Interviewer: The target is the Death-on-curing protein from Pseudomonadota: MPRDYLTVADVLGMHIVLMQRYGGAGGVRDPGALEAALFRPQTGYYADIIAEAAALLESLAINHPFVDGNKRIAFAAADVFLRINGWCLKRPSMVIHKEMLQLFETGTFDIAHIEPWLREFAMTQE

The starting nanobody, numbered sequentially along its chain, is: QVQLQESGGGLVQAGGSLRLSCAASERLDSIFLMGWFRQGPGKEREFAAAIWWISGRTYYADSVKGRFTISRDNDKNTVYLQMNSLKPDDTAVYYCAAGKDPARGYSTNAEDYDYWGQGTQVTVSS

Backbone model:
Amino acid sequence: MPRDYLTVADVLGMHIVLMQRYGGAGGVRDPGALEAALFRPQTGYYADIIAEAAALLESLAINHPFVDGNKRIAFAAADVFLRINGWCLKRPSMVIHKEMLQLFETGTFDIAHIEPWLREFAMTQE
Amino acid sequence: QVQLQESGGGLVQAGGSLRLSCAASERLDSIFLMGWFRQGPGKEREFAAAIWWISGRTYYADSVKGRFTISRDNDKNTVYLQMNSLKPDDTAVYYCAAGKDPARGYSTNAEDYDYWGQGTQVTVSS
């Protein structure tokens, strides 16, 4: 099956709902940064879906395309991207969030560290 | 609090078509996805179709793929289920449901939906 990539419309819809649920200012700060983050997994550079998810996660969090909630949308988008392609993350969301923050705090929030981290708990859906 | 009202159920011959509607009591700005579930006689409730409310992305259970089409009209706060090529096995009470959480954006589990309609009966005679 061909890979099903998230569109700008998908991620905008997710961000709107996330800001309403968890708080934060709505709106896109940099539309080009958003488009670039969503295109990066599609370049053909990445070996498999987990590498693509890591690229998506890194780019959304680092490119800062939204006024608020960039880390939250980055995780949500990577999680949903995996799910719509028949994968899931088998680790509690609170644990993943804490580990993600540790990557930021230690200066290791990059694809070289994110990809092996996601591989620890990404698996195909039953 | 969102209230959902289904309509359009009825009796139809095998091979026929029906269109179900689900109207929401207020704007669905806080809703990520809308779905249809069904419960046949003596069976457990099962997933049929879902749509991401803002982006319009859709997905279907294998048993209805190619025969059923979910759609929405954001201005009318309404979700539709067009059911074609109906079979006796499609006989069920059809429930409209809405979910708030993007992390469940591909959920086929009823527990992941926050709001439910009362259901509408569809009966397909042989």

Designer: Every structure and outcome here is a computed prediction about the interface, not a measurement.

Interviewer: What happens with Arg57Tyr and Tyr106Asp in the binder?

Designer: Arg57, in CDR2, forms salt bridges with target Asp4 and Asp10 and hydrogen-bonds to the Tyr5 backbone. Tyr106, in CDR3, rests on target Arg83 and Ile84. The mutant comes out far behind in the prediction, with no reliable binding mode. Losing a charge pairing and a packing surface could both matter.

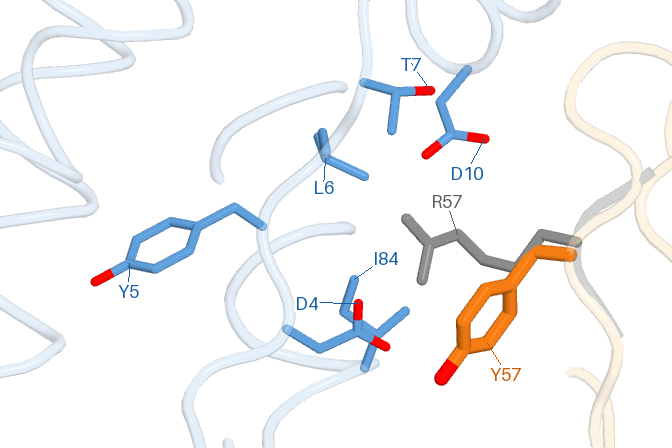
Arg57Tyr overlaid on the earlier pose near target Asp4 and Asp10, with the old side chain gray, the new orange and target residues blue. These views use one predicted model apiece and draw its polar contacts as dashes; the text counts only contacts that most of the models share.

Interviewer: What about Asp29Asn, Arg57Ile and Ser107Gly?

Designer: Asp29, in CDR1, grazes target Ile16, Val17 and Gln20, Arg57 holds the two aspartates, and Ser107 makes no lasting contact. The calculation strongly disfavors this mutant and cannot place it confidently. Isoleucine cannot form salt bridges, which may be the main cost.

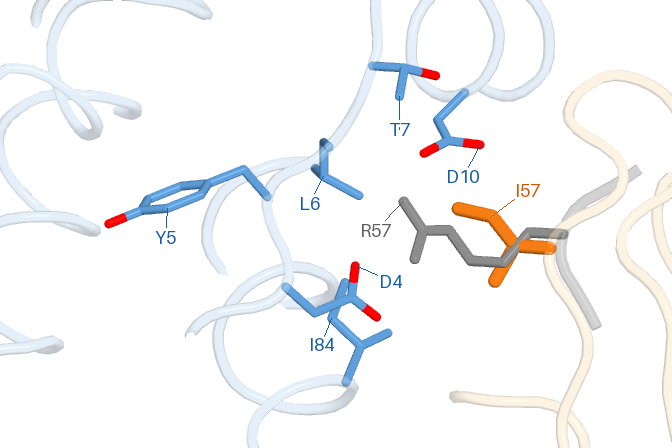
Arg57Ile overlaid on the earlier pose beside target Asp4, Tyr5 and Asp10.

Interviewer: And Trp52Tyr with Arg57Lys?

Designer: Trp52, in CDR2, lies against target Leu6, Asp10, Val80 and Ile84, while Arg57 bridges the aspartates. This pair falls far behind, without a dependable pose. Lysine keeps the charge but lacks arginine's broad hydrogen-bonding group, though the smaller ring at 52 could also be responsible.

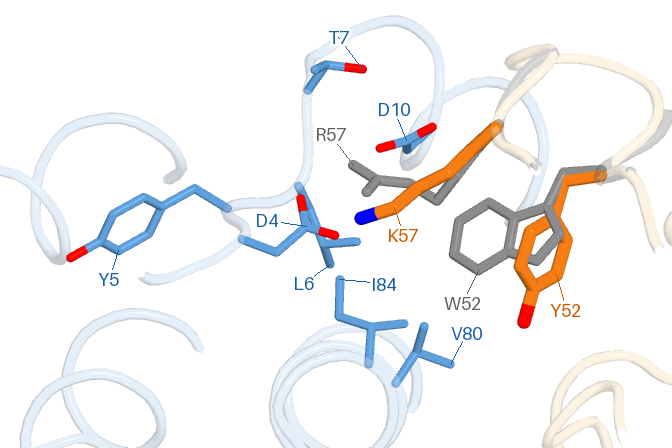
Arg57Lys and Trp52Tyr overlaid on the earlier pose near target Asp4, Asp10 and Val80.

Interviewer: How do Trp52Phe, Ile54Asn and Ala103Leu fare?

Designer: Trp52 covers that largely hydrophobic patch, Ile54 packs against target Gly13 and Ile16, and Ala103 brushes Asp79 and Arg83. The mutant is plainly disfavored. Phe52 retains only target Asp10 and Val80, Asn54 hydrogen-bonds to the Gly13 backbone, and Leu103 reaches Leu18, Tyr22, Arg72 and Phe75. Elsewhere some packing appears, but binder Ser30 loses its hydrogen bond. The contacts single out no culprit.

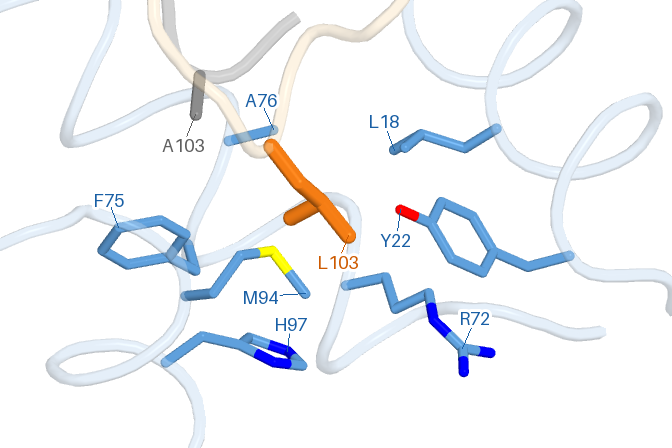
Ala103Leu near target Leu18, Tyr22, Arg72 and Phe75, with the old binder overlaid on the new pose.

Interviewer: What of Asp29Glu, Ile31Ala and Ser55Asn?

Designer: Asp29 and Ile31 only skim the target around Val17. Ser55, in CDR2, sits against target Ala9 and hydrogen-bonds to Asp10. The prediction puts this mutant far behind, its placement uncertain. Asparagine may be too bulky for serine's spot.

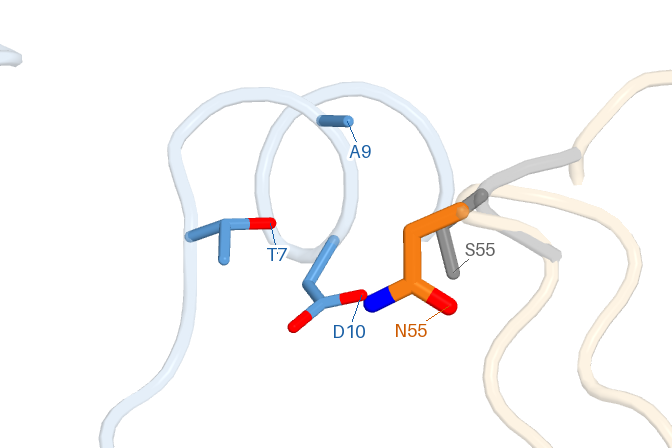
Ser55Asn overlaid on the earlier pose beside target Thr7, Ala9 and Asp10.

Interviewer: Suppose the substitutions are Ser30Gly, Pro102Lys and Tyr106Phe?

Designer: Ser30 makes a backbone hydrogen bond to target Gln20, Pro102 nestles against Met14, Val17 and Leu18, and Tyr106 contacts Arg83 and Ile84. The combination is heavily disfavored, and no convincing complex emerges. A charged lysine probably suits proline's hydrophobic surroundings poorly.

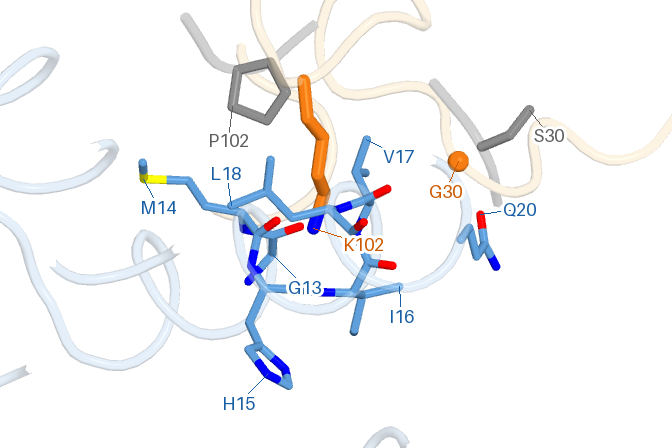
Pro102Lys and Ser30Gly overlaid on the earlier pose near target Met14, Val17, Leu18 and Gln20.

Interviewer: And Trp52Asn with Pro102Leu?

Designer: Trp52 covers target Leu6, Val80 and Ile84, and Pro102 meets Met14, Val17 and Leu18. The mutant lands far behind, with no trustworthy pose. Asparagine gives up a broad nonpolar surface, and leucine lacks the ring that may shape CDR3.

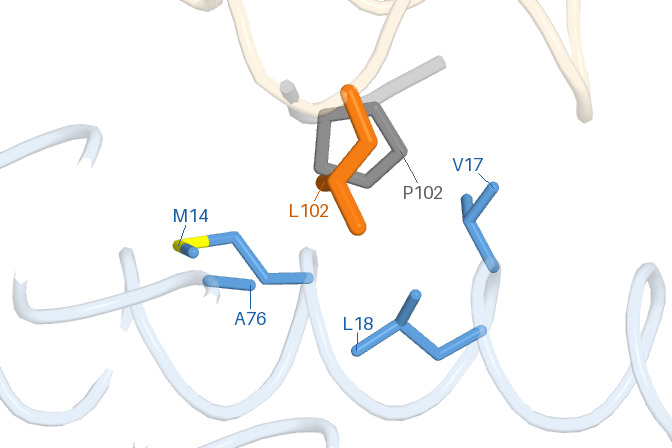
Pro102Leu with target Met14, Val17 and Leu18.

Interviewer: What do Ser30Gly and Gly105Ala do?

Designer: Ser30 bonds to target Gln20 through its backbone, and Gly105, in CDR3, has no steady partner. This mutant comes out clearly ahead and becomes the working design. Gly30 keeps the bond, which needs no side chain, and Ala105 now packs on target Val80. That added methyl group plausibly helps, though either substitution could contribute.

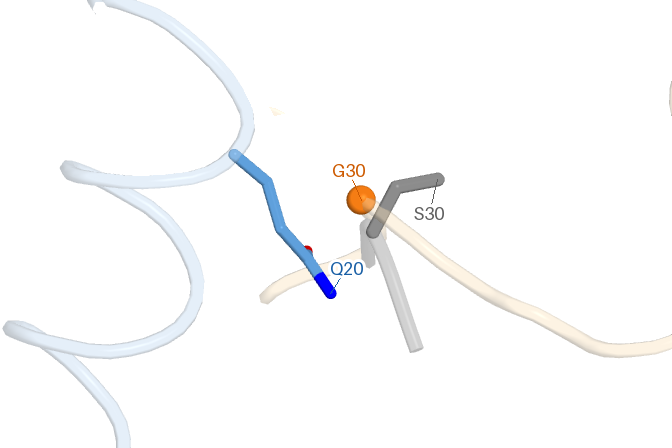
Ser30Gly beside target Gln20.

Interviewer: How about Ile31Leu and Ala103Val?

Designer: Ile31 grazes target Val17, and in the working design Ala103 makes a backbone hydrogen bond to Arg83. The calculation plainly disfavors the pair. Leu31 remains peripheral, while Val103 keeps the bond and adds target Ala76. Binder Arg104 no longer sits near the like-charged target Arg83, but Ala105 loses Val80. Branched valine may nudge the loop out of position.

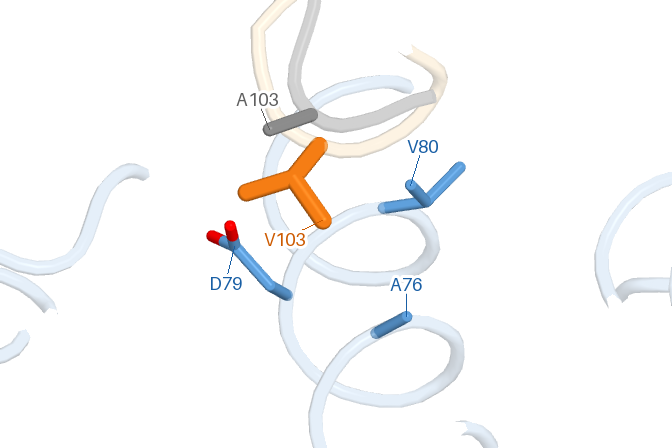
Ala103Val near target Ala76, Asp79 and Val80.

Interviewer: And Arg57Lys with Tyr106His?

Designer: Arg57 still pairs with target Asp4 and Asp10, and Tyr106 leans on Ile84. The mutant trails far behind, with no settled pose. Lysine's second appearance suggests charge alone is insufficient, although polar histidine may also suit target Ile84 poorly.

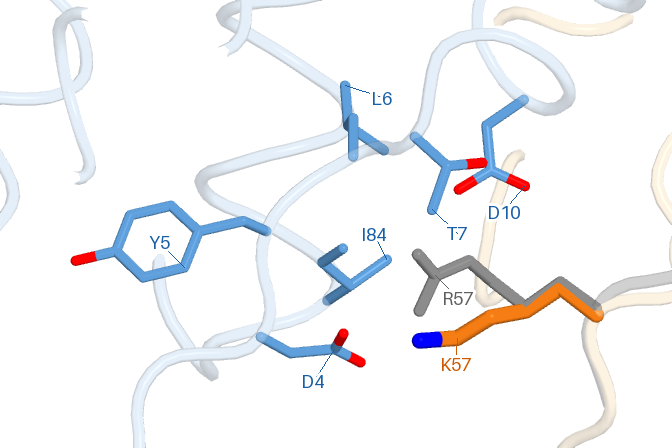
Arg57Lys overlaid on the earlier pose beside target Asp4, Tyr5 and Asp10.

Interviewer: What comes of Ile54Thr, Gly99Leu and Ala103Leu?

Designer: Ile54 touches target Gly13 and Ile16, Gly99 has no stable contact, and Ala103 bonds to Arg83. The calculation clearly favors this mutant, making it the working design. Thr54 retains only target Gly13, and Leu99 finds no partner. Leu103 keeps the backbone bond and packs against target Phe75, Ala76 and Asp79. Binder Asp101 loses its salt bridge to target Arg21, while binder Arg104 is no longer close to Arg83. Added packing and less repulsion may explain the gain, but Leu103 also appeared in a disfavored mutant, so context seems to matter.

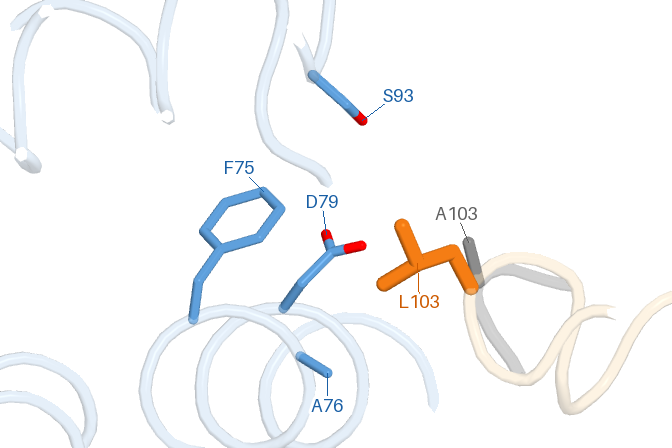
Ala103Leu with target Phe75, Ala76 and Asp79.

Interviewer: What about Leu33Thr and Trp52Phe?

Designer: Leu33 makes no steady contact, while Trp52 spans target Leu6, Asp10, Val80 and Ile84. The prediction is about level, so the working design stays. Thr33 remains uninvolved, and Phe52 only brushes target Asp10 and Val80. Binder Leu103 loses target Asp79, but Ala105 gains a backbone hydrogen bond to Arg83, perhaps offsetting the lost packing.

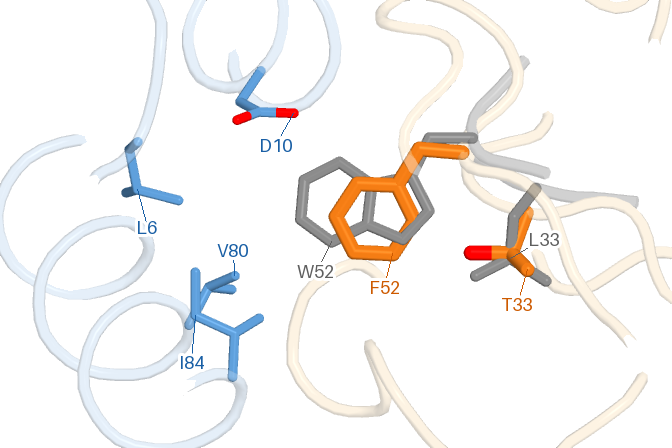
Trp52Phe and Leu33Thr with target Leu6, Asp10, Val80 and Ile84.

Interviewer: And Leu33Ile with Tyr106Leu?

Designer: Leu33 has no regular partner, and Tyr106 rests on target Ile84. The mutant comes out plainly ahead and takes over as the working design. Ile33 stays out of contact, Leu106 packs on target Ile84, and binder Asp101 goes from simply touching target Arg21 to forming the salt bridge again. Aliphatic packing and the restored bridge may both help, but neither substitution is isolated.

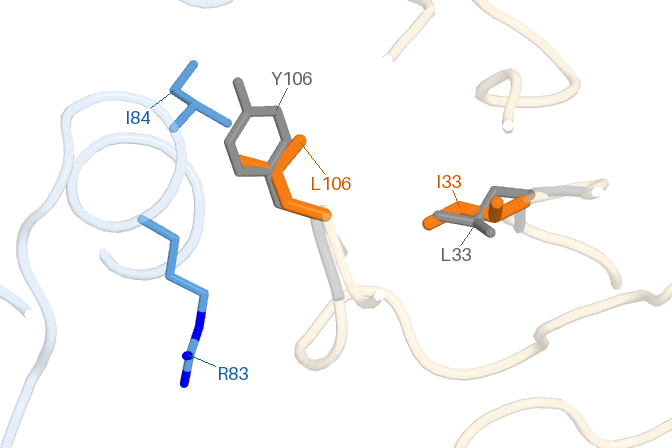
Tyr106Leu and Leu33Ile with target Arg83 and Ile84.

Interviewer: How do Arg57Thr and Leu106Phe fare?

Designer: Arg57 engages target Asp4, Tyr5 and Asp10, and Leu106 meets Ile84. The pair is strongly disfavored and yields no credible pose. Short, neutral threonine presumably cannot replace arginine's network, leaving phenylalanine's role unclear.

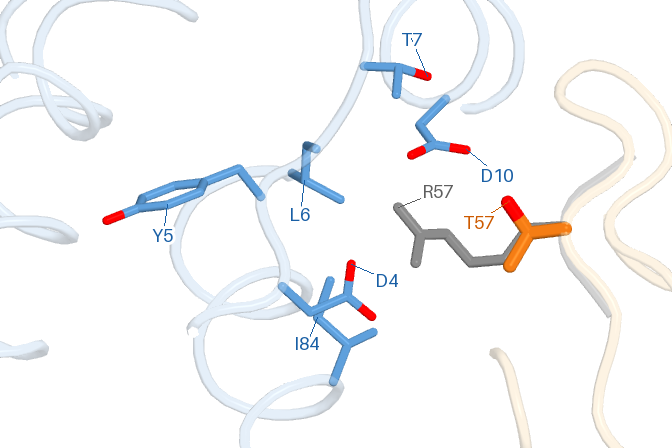
Arg57Thr overlaid on the earlier pose beside target Asp4, Tyr5 and Asp10.

Interviewer: And Ser55Asp, Asp101Asn and Pro102Gly?

Designer: Ser55 hydrogen-bonds to target Asp10, Asp101 pairs with Arg21, and Pro102 packs against Val17 and Leu18. The prediction leaves this mutant far behind, with no reliable placement. Asp55 could repel target Asp10, Asn101 lacks the pairing charge, and Gly102 may loosen the loop.

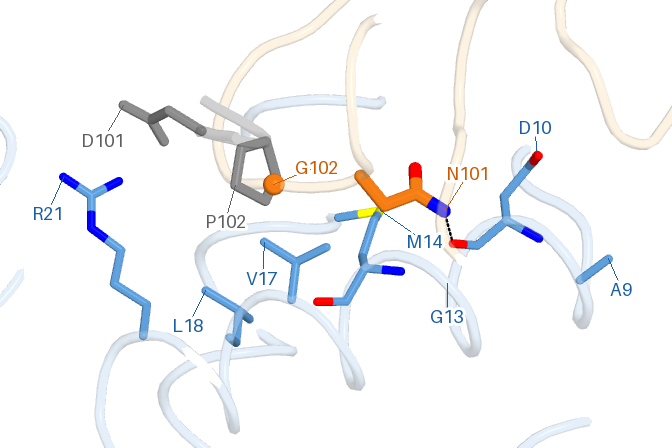
Pro102Gly and Asp101Asn with target Val17, Leu18 and Arg21.

Interviewer: Which design is best overall?

Designer: The one carrying Ser30Gly, Leu33Ile, Ile54Thr, Gly99Leu, Ala103Leu, Gly105Ala and Tyr106Leu. It comes out far ahead of the start, with a confidently predicted interface: QVQLQESGGGLVQAGGSLRLSCAASERLDGIFIMGWFRQGPGKEREFAAAIWWTSGRTYYADSVKGRFTISRDNDKNTVYLQMNSLKPDDTAVYYCAALKDPLRALSTNAEDYDYWGQGTQVTVSS

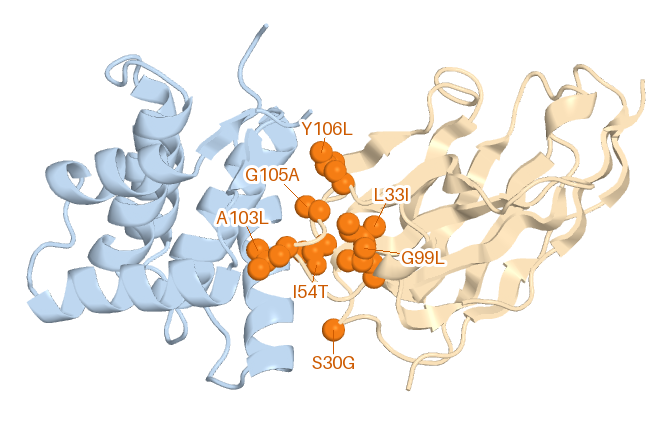
The whole final complex, with the target pale blue, the binder pale orange and side chains that differ from the start as orange spheres.

Interviewer: What does this target want from a binder?

Designer: The predictions favor Arg57 and a small Ser55 against the target's acidic Asp4 and Asp10 patch, with Asp101 opposite target Arg21. They favor nonpolar packing along the target's helices: Phe32 on Gly13 and Met14, Pro102 on Val17 and Leu18, Leu103 on Ala76 and Asp79, Ala105 on Val80, and Leu106 on Ile84. Trp52 covers target Leu6, Val80 and Ile84, although phenylalanine is tolerated in one setting.

They argue against replacing Arg57, even with lysine, altering Ser55 or Pro102, or putting polar side chains at 52 or 106. Those substitutions always come with others, so each warning is an inference.